The target is the bacterial endoribonuclease YbeY.

Target sequence: MDNRCDVAGPLSDPFSSHIEKFVVSCCQEVFGKRCPVAVSIAIVDDDEIQSLNREYRDKDEPTDVLSFEDDLIIEDGTSFVGDIIVSLPYAQRDKGDKPILEYVLFLVAHGLLHLSGLDHKTDEERLQMIEKGEELVRKYAPKI

Starting binder: MDRWEEQADLVRRLAAEHPDIISAESRRRFEEAEREYRRYLRGADPEERRRAAELRFRRAFRRLAEVIFAAGSAEAFDLAARVRLEYIRFRLAR

All structures and effects described here were computed with a prediction model and may not reflect real binding.

## Mutant 1

Tyr87Lys and Arg91Tyr changed two residues in the binder's fourth helix. Tyr87 had hydrogen-bonded to target Asp70, while Arg91 had formed a salt bridge with that aspartate and a hydrogen bond to the target's Glu69 backbone. Predicted binding was greatly reduced. The mutant could not be placed reliably, perhaps because both links to Asp70 were disturbed at once.

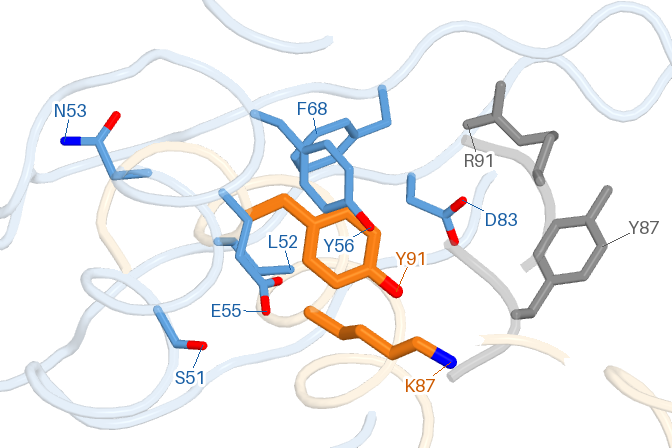
Tyr87Lys and Arg91Tyr laid onto the earlier pose, with old side chains gray, new ones orange and target residues, including Tyr56, Phe68 and Asp83, blue. Each close-up shows one of several predicted models, with close polar atoms joined by dashes; a bond that most other predictions lack is treated as absent in the text.

## Mutant 2

Ile88Leu and Arg91Lys altered an isoleucine lying against target Phe68, Asp83 and Ile85, and the arginine paired with target Asp70. Computed binding went down. Lys91 kept the arginine's contacts and added a salt bridge to target Asp83, but Leu88 touched only target Leu52 and Phe68, and binder Arg89 lost its hydrogen bond to target Ser51. Side-chain shape may matter here even when charge and hydrophobicity are conserved.

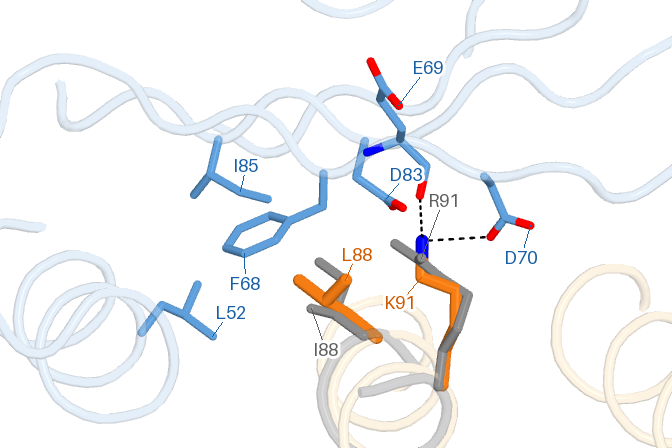
Arg91Lys and Ile88Leu with target Leu52, Phe68, Asp70, Asp83 and Ile85.

## Mutant 3

Arg62Tyr replaced a third-helix residue that rested on target Ile74 and Phe80, near the like charge of target Arg4. It came with Ala81Asn, in the fourth helix against target Ala8. Predicted binding was essentially unchanged. Tyr62 kept the nonpolar contacts and hydrogen-bonded to Arg4, and Asn81 also reached target Ala42. Losses elsewhere, including the backbone hydrogen bond from binder Phe77 to target Gly9, may have offset these gains.

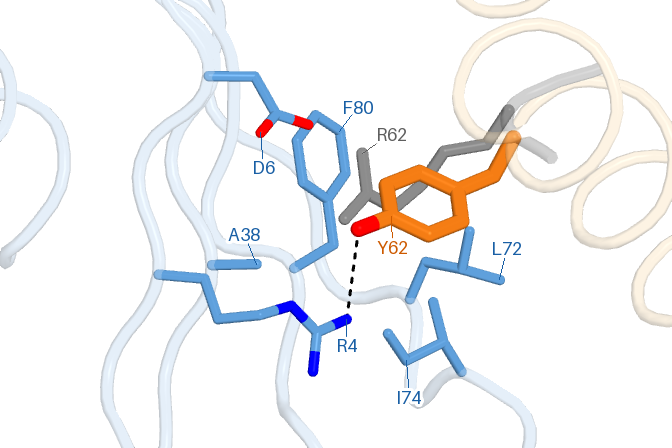
Arg62Tyr with target Arg4, Ile74 and Phe80.

## Mutant 4

In Arg59Lys and Arg84Phe, the first arginine had touched target Leu72 and hydrogen-bonded to the target's Ile73 backbone, and the second had hydrogen-bonded to target Ser40. The predicted effect was negative. Lys59 only grazed target Glu75, and Phe84 leaned on target Ala42. Losing both hydrogen bonds was a plausible cause, though the salt bridge from binder Arg58 to target Asp71 also disappeared.

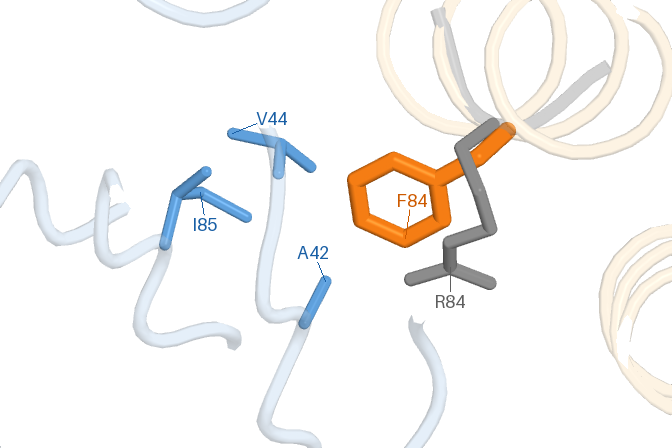
Arg84Phe with target Ala42, Val44 and Ile85, the old binder laid onto the new pose.

## Mutant 5

Ala81Thr and Tyr87Trp enlarged the residue touching target Ala8 and the one hydrogen-bonded to target Asp70. The pair was expected to hurt. No dependable pose emerged, so the cause was uncertain, although tryptophan lacks the hydroxyl that tyrosine can offer a carboxylate.

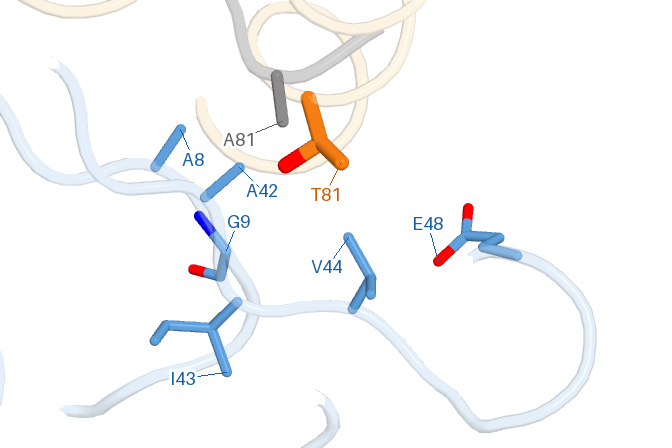
Ala81Thr with target Ala8, Gly9, Ala42 and Val44.

## Mutant 6

Leu55Met and Arg63Tyr were both in the third helix, where Leu55 had just brushed target Leu72 and Arg63 had no lasting partner. Computed binding stayed about level. Met55 made fuller contact with Leu72, Tyr63 found no partner, and binder Arg29 gained a salt bridge to target Glu75. These additions apparently counted for little.

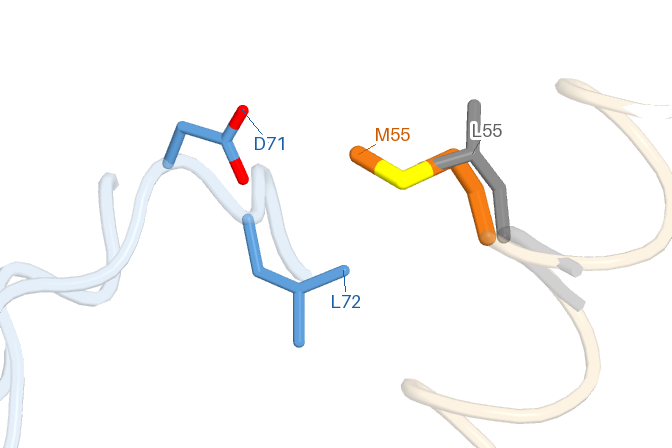
Leu55Met with target Asp71 and Leu72.

## Mutant 7

Phe69Leu changed a third-helix residue lying against Asp6 and Ala8 on a target strand. Predicted binding was improved, and this became the best design so far. Leu69 touched the same two residues, while binder Leu85 gained contact with target Val44. The smaller side chain may have let the neighboring fourth helix settle better against the target.

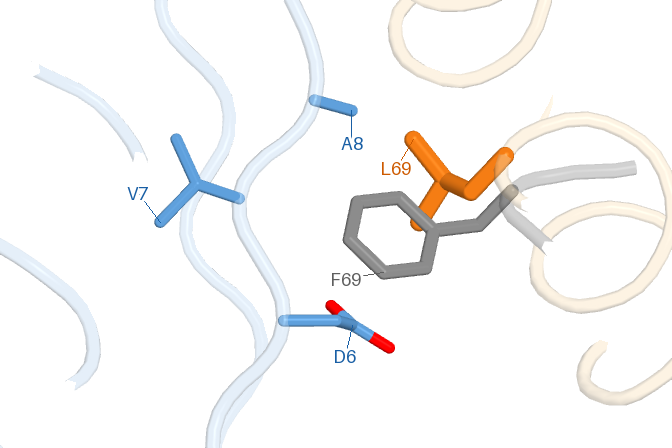
Phe69Leu with target Asp6, Val7 and Ala8.

## Mutant 8

Arg91Glu, made with Leu69 in place, reversed the charge of the residue that held target Asp70 and the Glu69 backbone. Computed binding went down sharply. The model found no reliable placement. Glutamate would probably be repelled by this acidic stretch and could not donate the backbone hydrogen bond. As a lone edit, it showed directly how sensitive position 91 was.

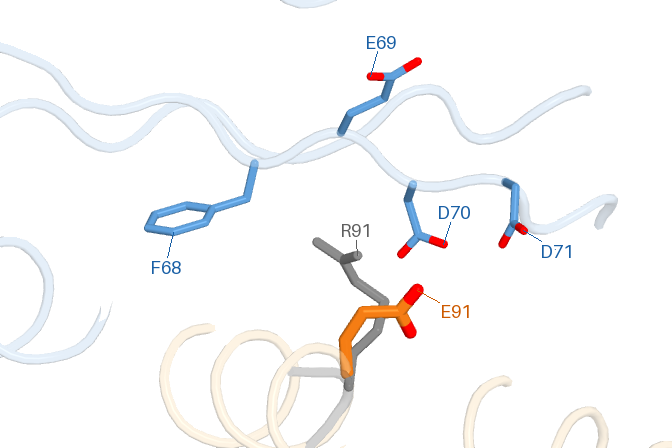
Arg91Glu laid onto the earlier pose, with target Glu69, Asp70 and Asp71.

## Mutant 9

Arg59Val and Arg91Tyr removed two arginines. Arg59 had contacted target Leu72, Glu75 and the Ile73 backbone, and Arg91 had bridged to target Asp70. The predicted effect was strongly negative, and the pose was uncertain. Neither replacement carries a positive charge, which likely made the pair a poor match for this acidic region.

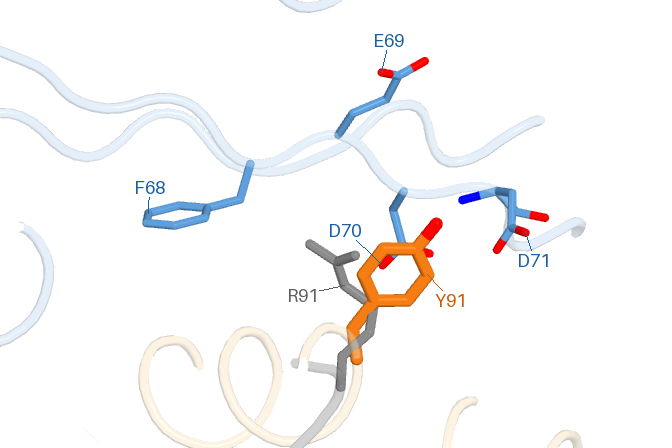
Arg91Tyr laid onto the earlier pose, with target Phe68, Glu69 and Asp70.

## Mutant 10

Arg3Ala removed a first-helix residue that now formed a salt bridge with target Glu55, and Leu69Phe restored the original ring beside target Asp6 and Ala8. Predicted binding was reduced. Ala3 had no stable contact, and binder Leu85 lost target Val44, although binder Arg84 regained its hydrogen bond to target Ser40. This fitted a preference for leucine at 69, but the lost salt bridge could also have contributed.

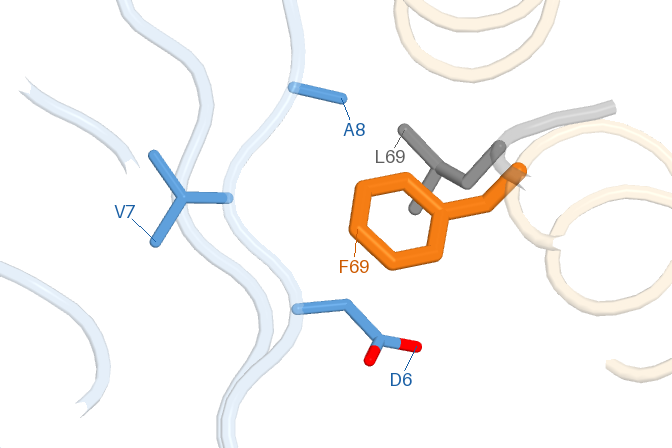
Leu69Phe with target Asp6, Val7 and Ala8.

## Mutant 11

Tyr87Arg and Arg89Val replaced the tyrosine bonded to target Asp70 and an arginine that touched target Leu52, hydrogen-bonded to Ser51 and paired with Glu55. Together they were expected to hurt badly. No trustworthy pose was obtained. Valine is too short and nonpolar to make those bonds to the target helix, and a positive charge at 87 did not rescue the pair.

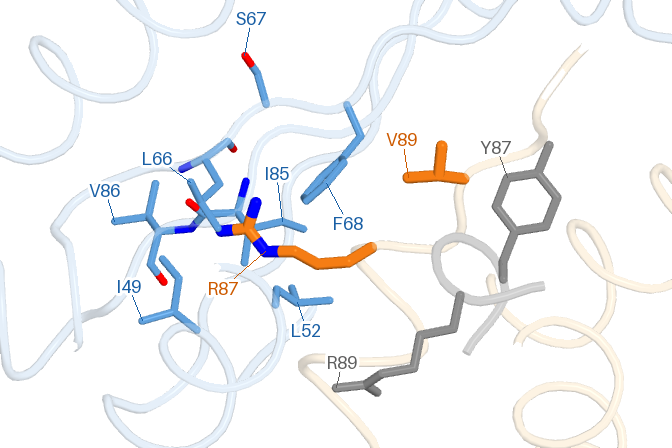
Arg89Val and Tyr87Arg laid onto the earlier pose, with target Leu52, Phe68 and Ile85.

## Mutant 12

Arg58Trp and Ala81Arg changed a third-helix arginine that touched target Leu72 and bridged to Asp70 and Asp71, and the alanine against target Ala8. Computed binding fell steeply. Trp58 lay against target Leu72, Ile74 and Phe80, while Arg81 reached target Gly9 and Val44 and paired with Glu48. However, both of Arg58's salt bridges and binder Phe77's backbone bond to Gly9 were gone, probably outweighing the new contacts.

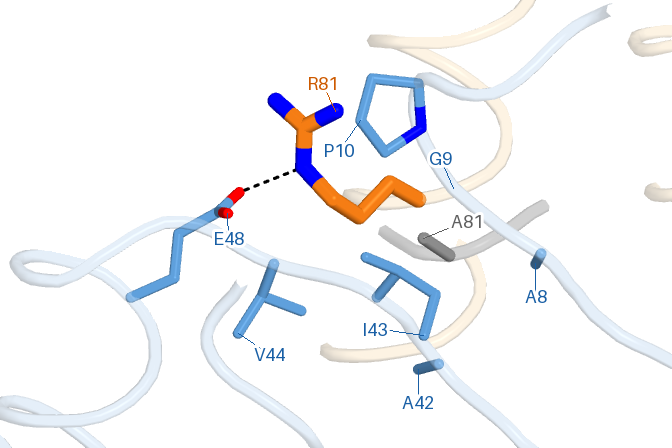
Ala81Arg with target Ala8, Gly9, Val44 and Glu48.

## Mutant 13

Asp2Ser changed a loop residue at the binder's N-terminus with no steady hold on the target. The predicted effect was about neutral. Ser2 had no partner either, which probably explained the tolerance. Elsewhere, binder Asp78 gained contact with target Pro10, and binder Leu85 lost target Val44.

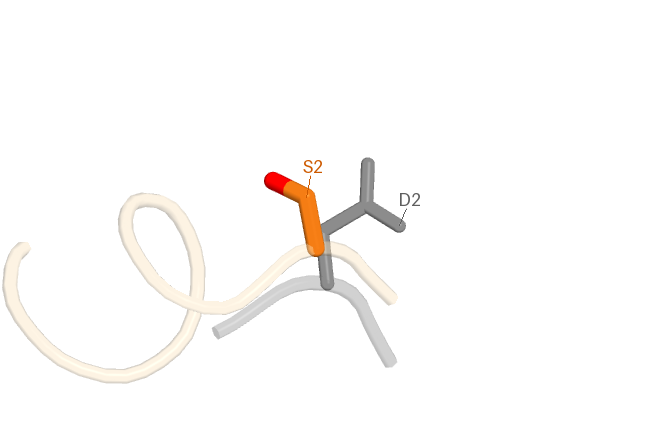
Asp2Ser, with no target residue close enough to be drawn.

## Mutant 14

Arg62Gly and Arg89Glu replaced the side chain resting on target Ile74 and Phe80 and the one engaging target Ser51, Leu52 and Glu55. Predicted binding was much reduced, with no well-defined pose. Glycine offers no side chain for packing and can destabilize a helix, while glutamate could repel Glu55. Either edit might have been responsible.

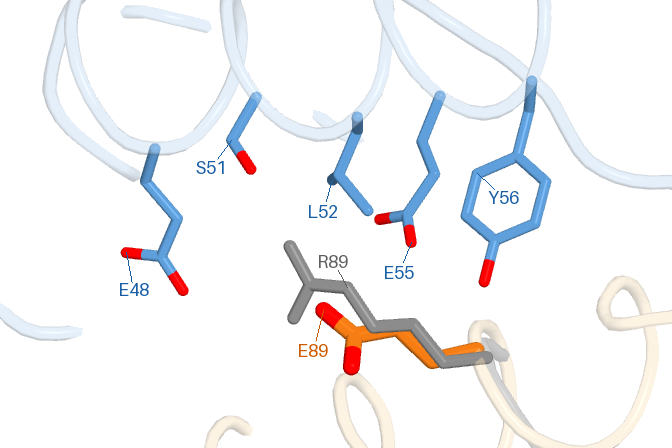
Arg89Glu with target Glu48, Ser51, Leu52, Glu55 and Tyr56.

## Mutant 15

Phe77Ile edited a fourth-helix residue that touched target Gly9 and shared a backbone hydrogen bond with it. Computed binding hardly moved. Ile77 kept both interactions and added target Ala8, while the binder lost its Arg3 salt bridge and its contact with target Val44. A bond between backbones presumably did not need the aromatic ring.

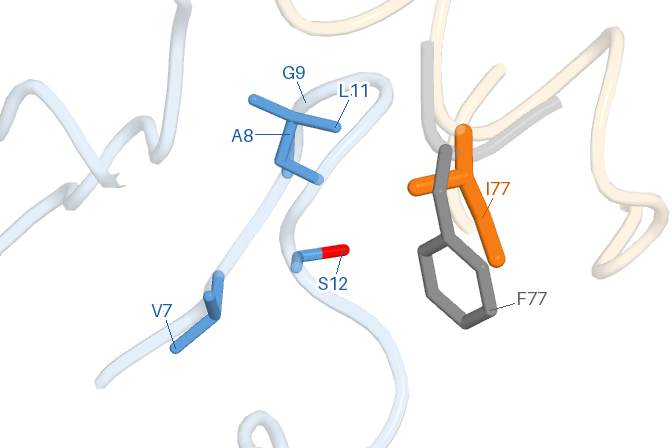
Phe77Ile with target Ala8, Gly9 and Leu11.

## Mutant 16

Phe77Met was combined with Arg82Leu. Phe77 had sat against target Gly9, whereas Arg82, in the same helix, had no regular partner. Predicted binding remained about the same. Met77 kept the backbone bond to Gly9 and touched target Ala8, and Leu82 made no lasting contact. Position 77 again seemed tolerant of different side chains.

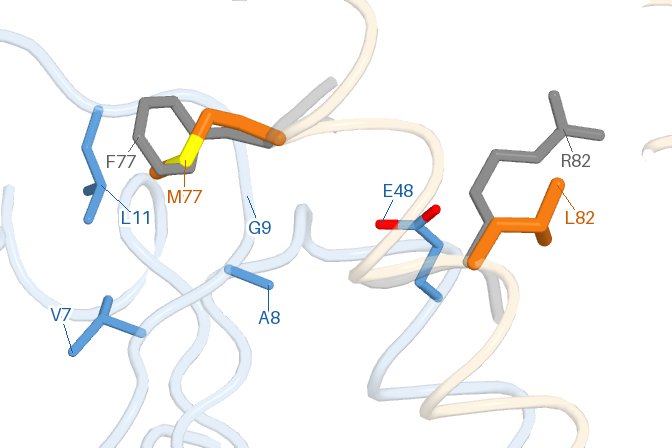
Phe77Met and Arg82Leu with target Ala8, Gly9, Leu11 and Glu48.

## Mutant 17

Leu55Tyr and Leu92Glu replaced a leucine that skimmed target Leu72 and another, near the binder's C-terminus, nestled against target Tyr56 and Phe68. The predicted effect was large and negative. The mutant had no reliable pose. A carboxylate would likely suit that aromatic patch poorly, though the tyrosine's share in the result was unknown.

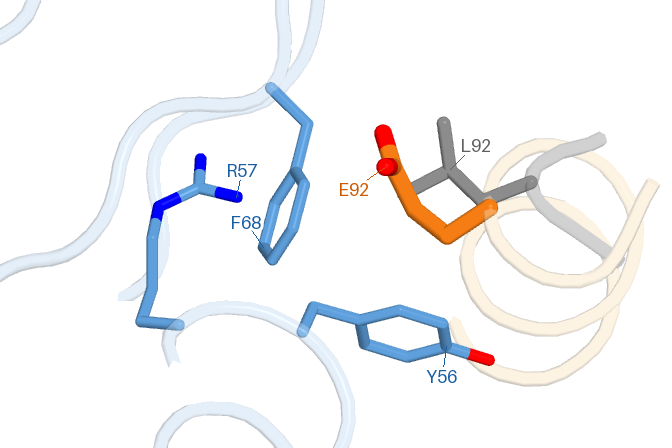
Leu92Glu with target Tyr56, Arg57 and Phe68.

## Mutant 18

Glu66Arg and Arg84Gln came together. In the best design so far, third-helix Glu66 no longer held its original salt bridge to target Arg4, and Arg84 touched target Ser40 without a hydrogen bond. Computed binding went up, and both edits were kept.

Gln84 hydrogen-bonded to Ser40 and the target's Ile41 backbone. Arg66 sat near the like charge of Arg4, which by itself would not explain a gain. However, binder Arg62 moved away from Arg4 and bonded to target Ser40 and Asp83, and binder Arg59 gained target Ile74. The reorganized polar network may have supplied the benefit, but neither edit was tested alone.

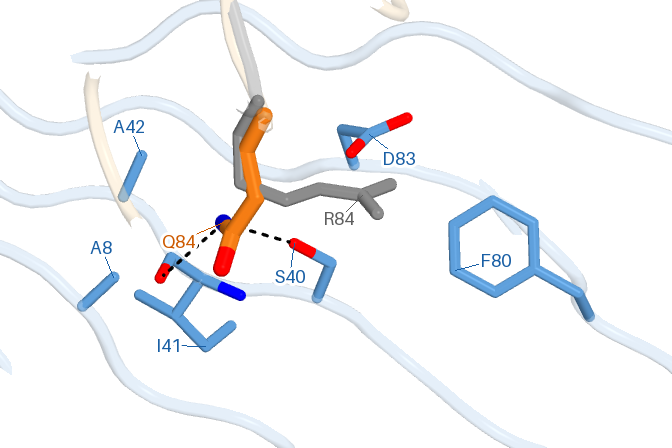
Arg84Gln with target Ser40, Ile41 and Asp83.

## Mutant 19

Trp4Lys and Phe77Arg were added to that design. First-helix Trp4 had no stable target contact, and Phe77 had its backbone bond to target Gly9. The pair was expected to help and was carried forward. Lys4 had no partner, while Arg77 kept the bond, lay along target Gly9 and Leu11, and hydrogen-bonded to the Leu11 backbone. Arginine can donate a side-chain hydrogen bond, unlike phenylalanine, isoleucine or methionine, making it the likelier contributor, though an indirect effect of Lys4 remained possible.

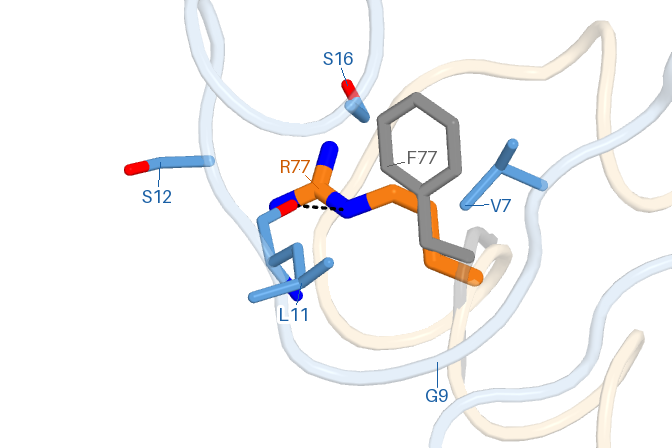
Phe77Arg with target Gly9, Leu11 and Ser12.

## What the predictions favor

The best design overall was mutant 19, carrying Trp4Lys, Glu66Arg, Phe69Leu, Phe77Arg and Arg84Gln. Its interface was modelled with confidence, and its predicted binding was greatly improved over the start.

Final binder: MDRKEEQADLVRRLAAEHPDIISAESRRRFEEAEREYRRYLRGADPEERRRAAELRFRRAFRRLARVILAAGSAEARDLAARVQLEYIRFRLAR

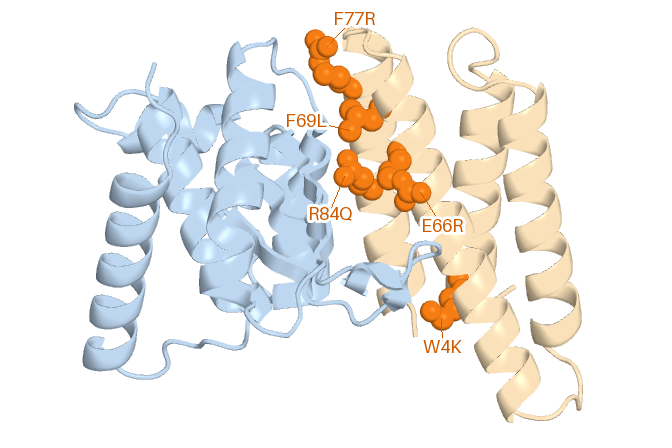
The whole final complex, with the target pale blue, the binder pale orange and side chains that differ from the start as orange spheres.

The binder's third and fourth helices carried the interface. Around the target's acidic stretch from Glu69 to Glu75, the predictions favored arginines at binder positions 58, 59 and 91, with Tyr87 hydrogen-bonding to target Asp70. On the target's nonpolar surface, they favored binder Ile88 and Leu92 against Phe68, Leu85 against Val44, and leucine over phenylalanine at 69, beside Asp6 to Ala8. Alanine sufficed at binder position 81, where no larger residue appeared in an improved mutant.

Side chains able to donate hydrogen bonds suited the remaining sites: binder Arg62 and Gln84 at target Ser40, Arg89 at target Ser51, and Arg77 at the target's Leu11 backbone.

The clearest thing to avoid was a negative charge at binder position 91. Paired edits also argued, less directly, against acidic residues at 89 or 92, replacing Tyr87, and giving up the arginines at 58, 59 or 89 for hydrophobic side chains.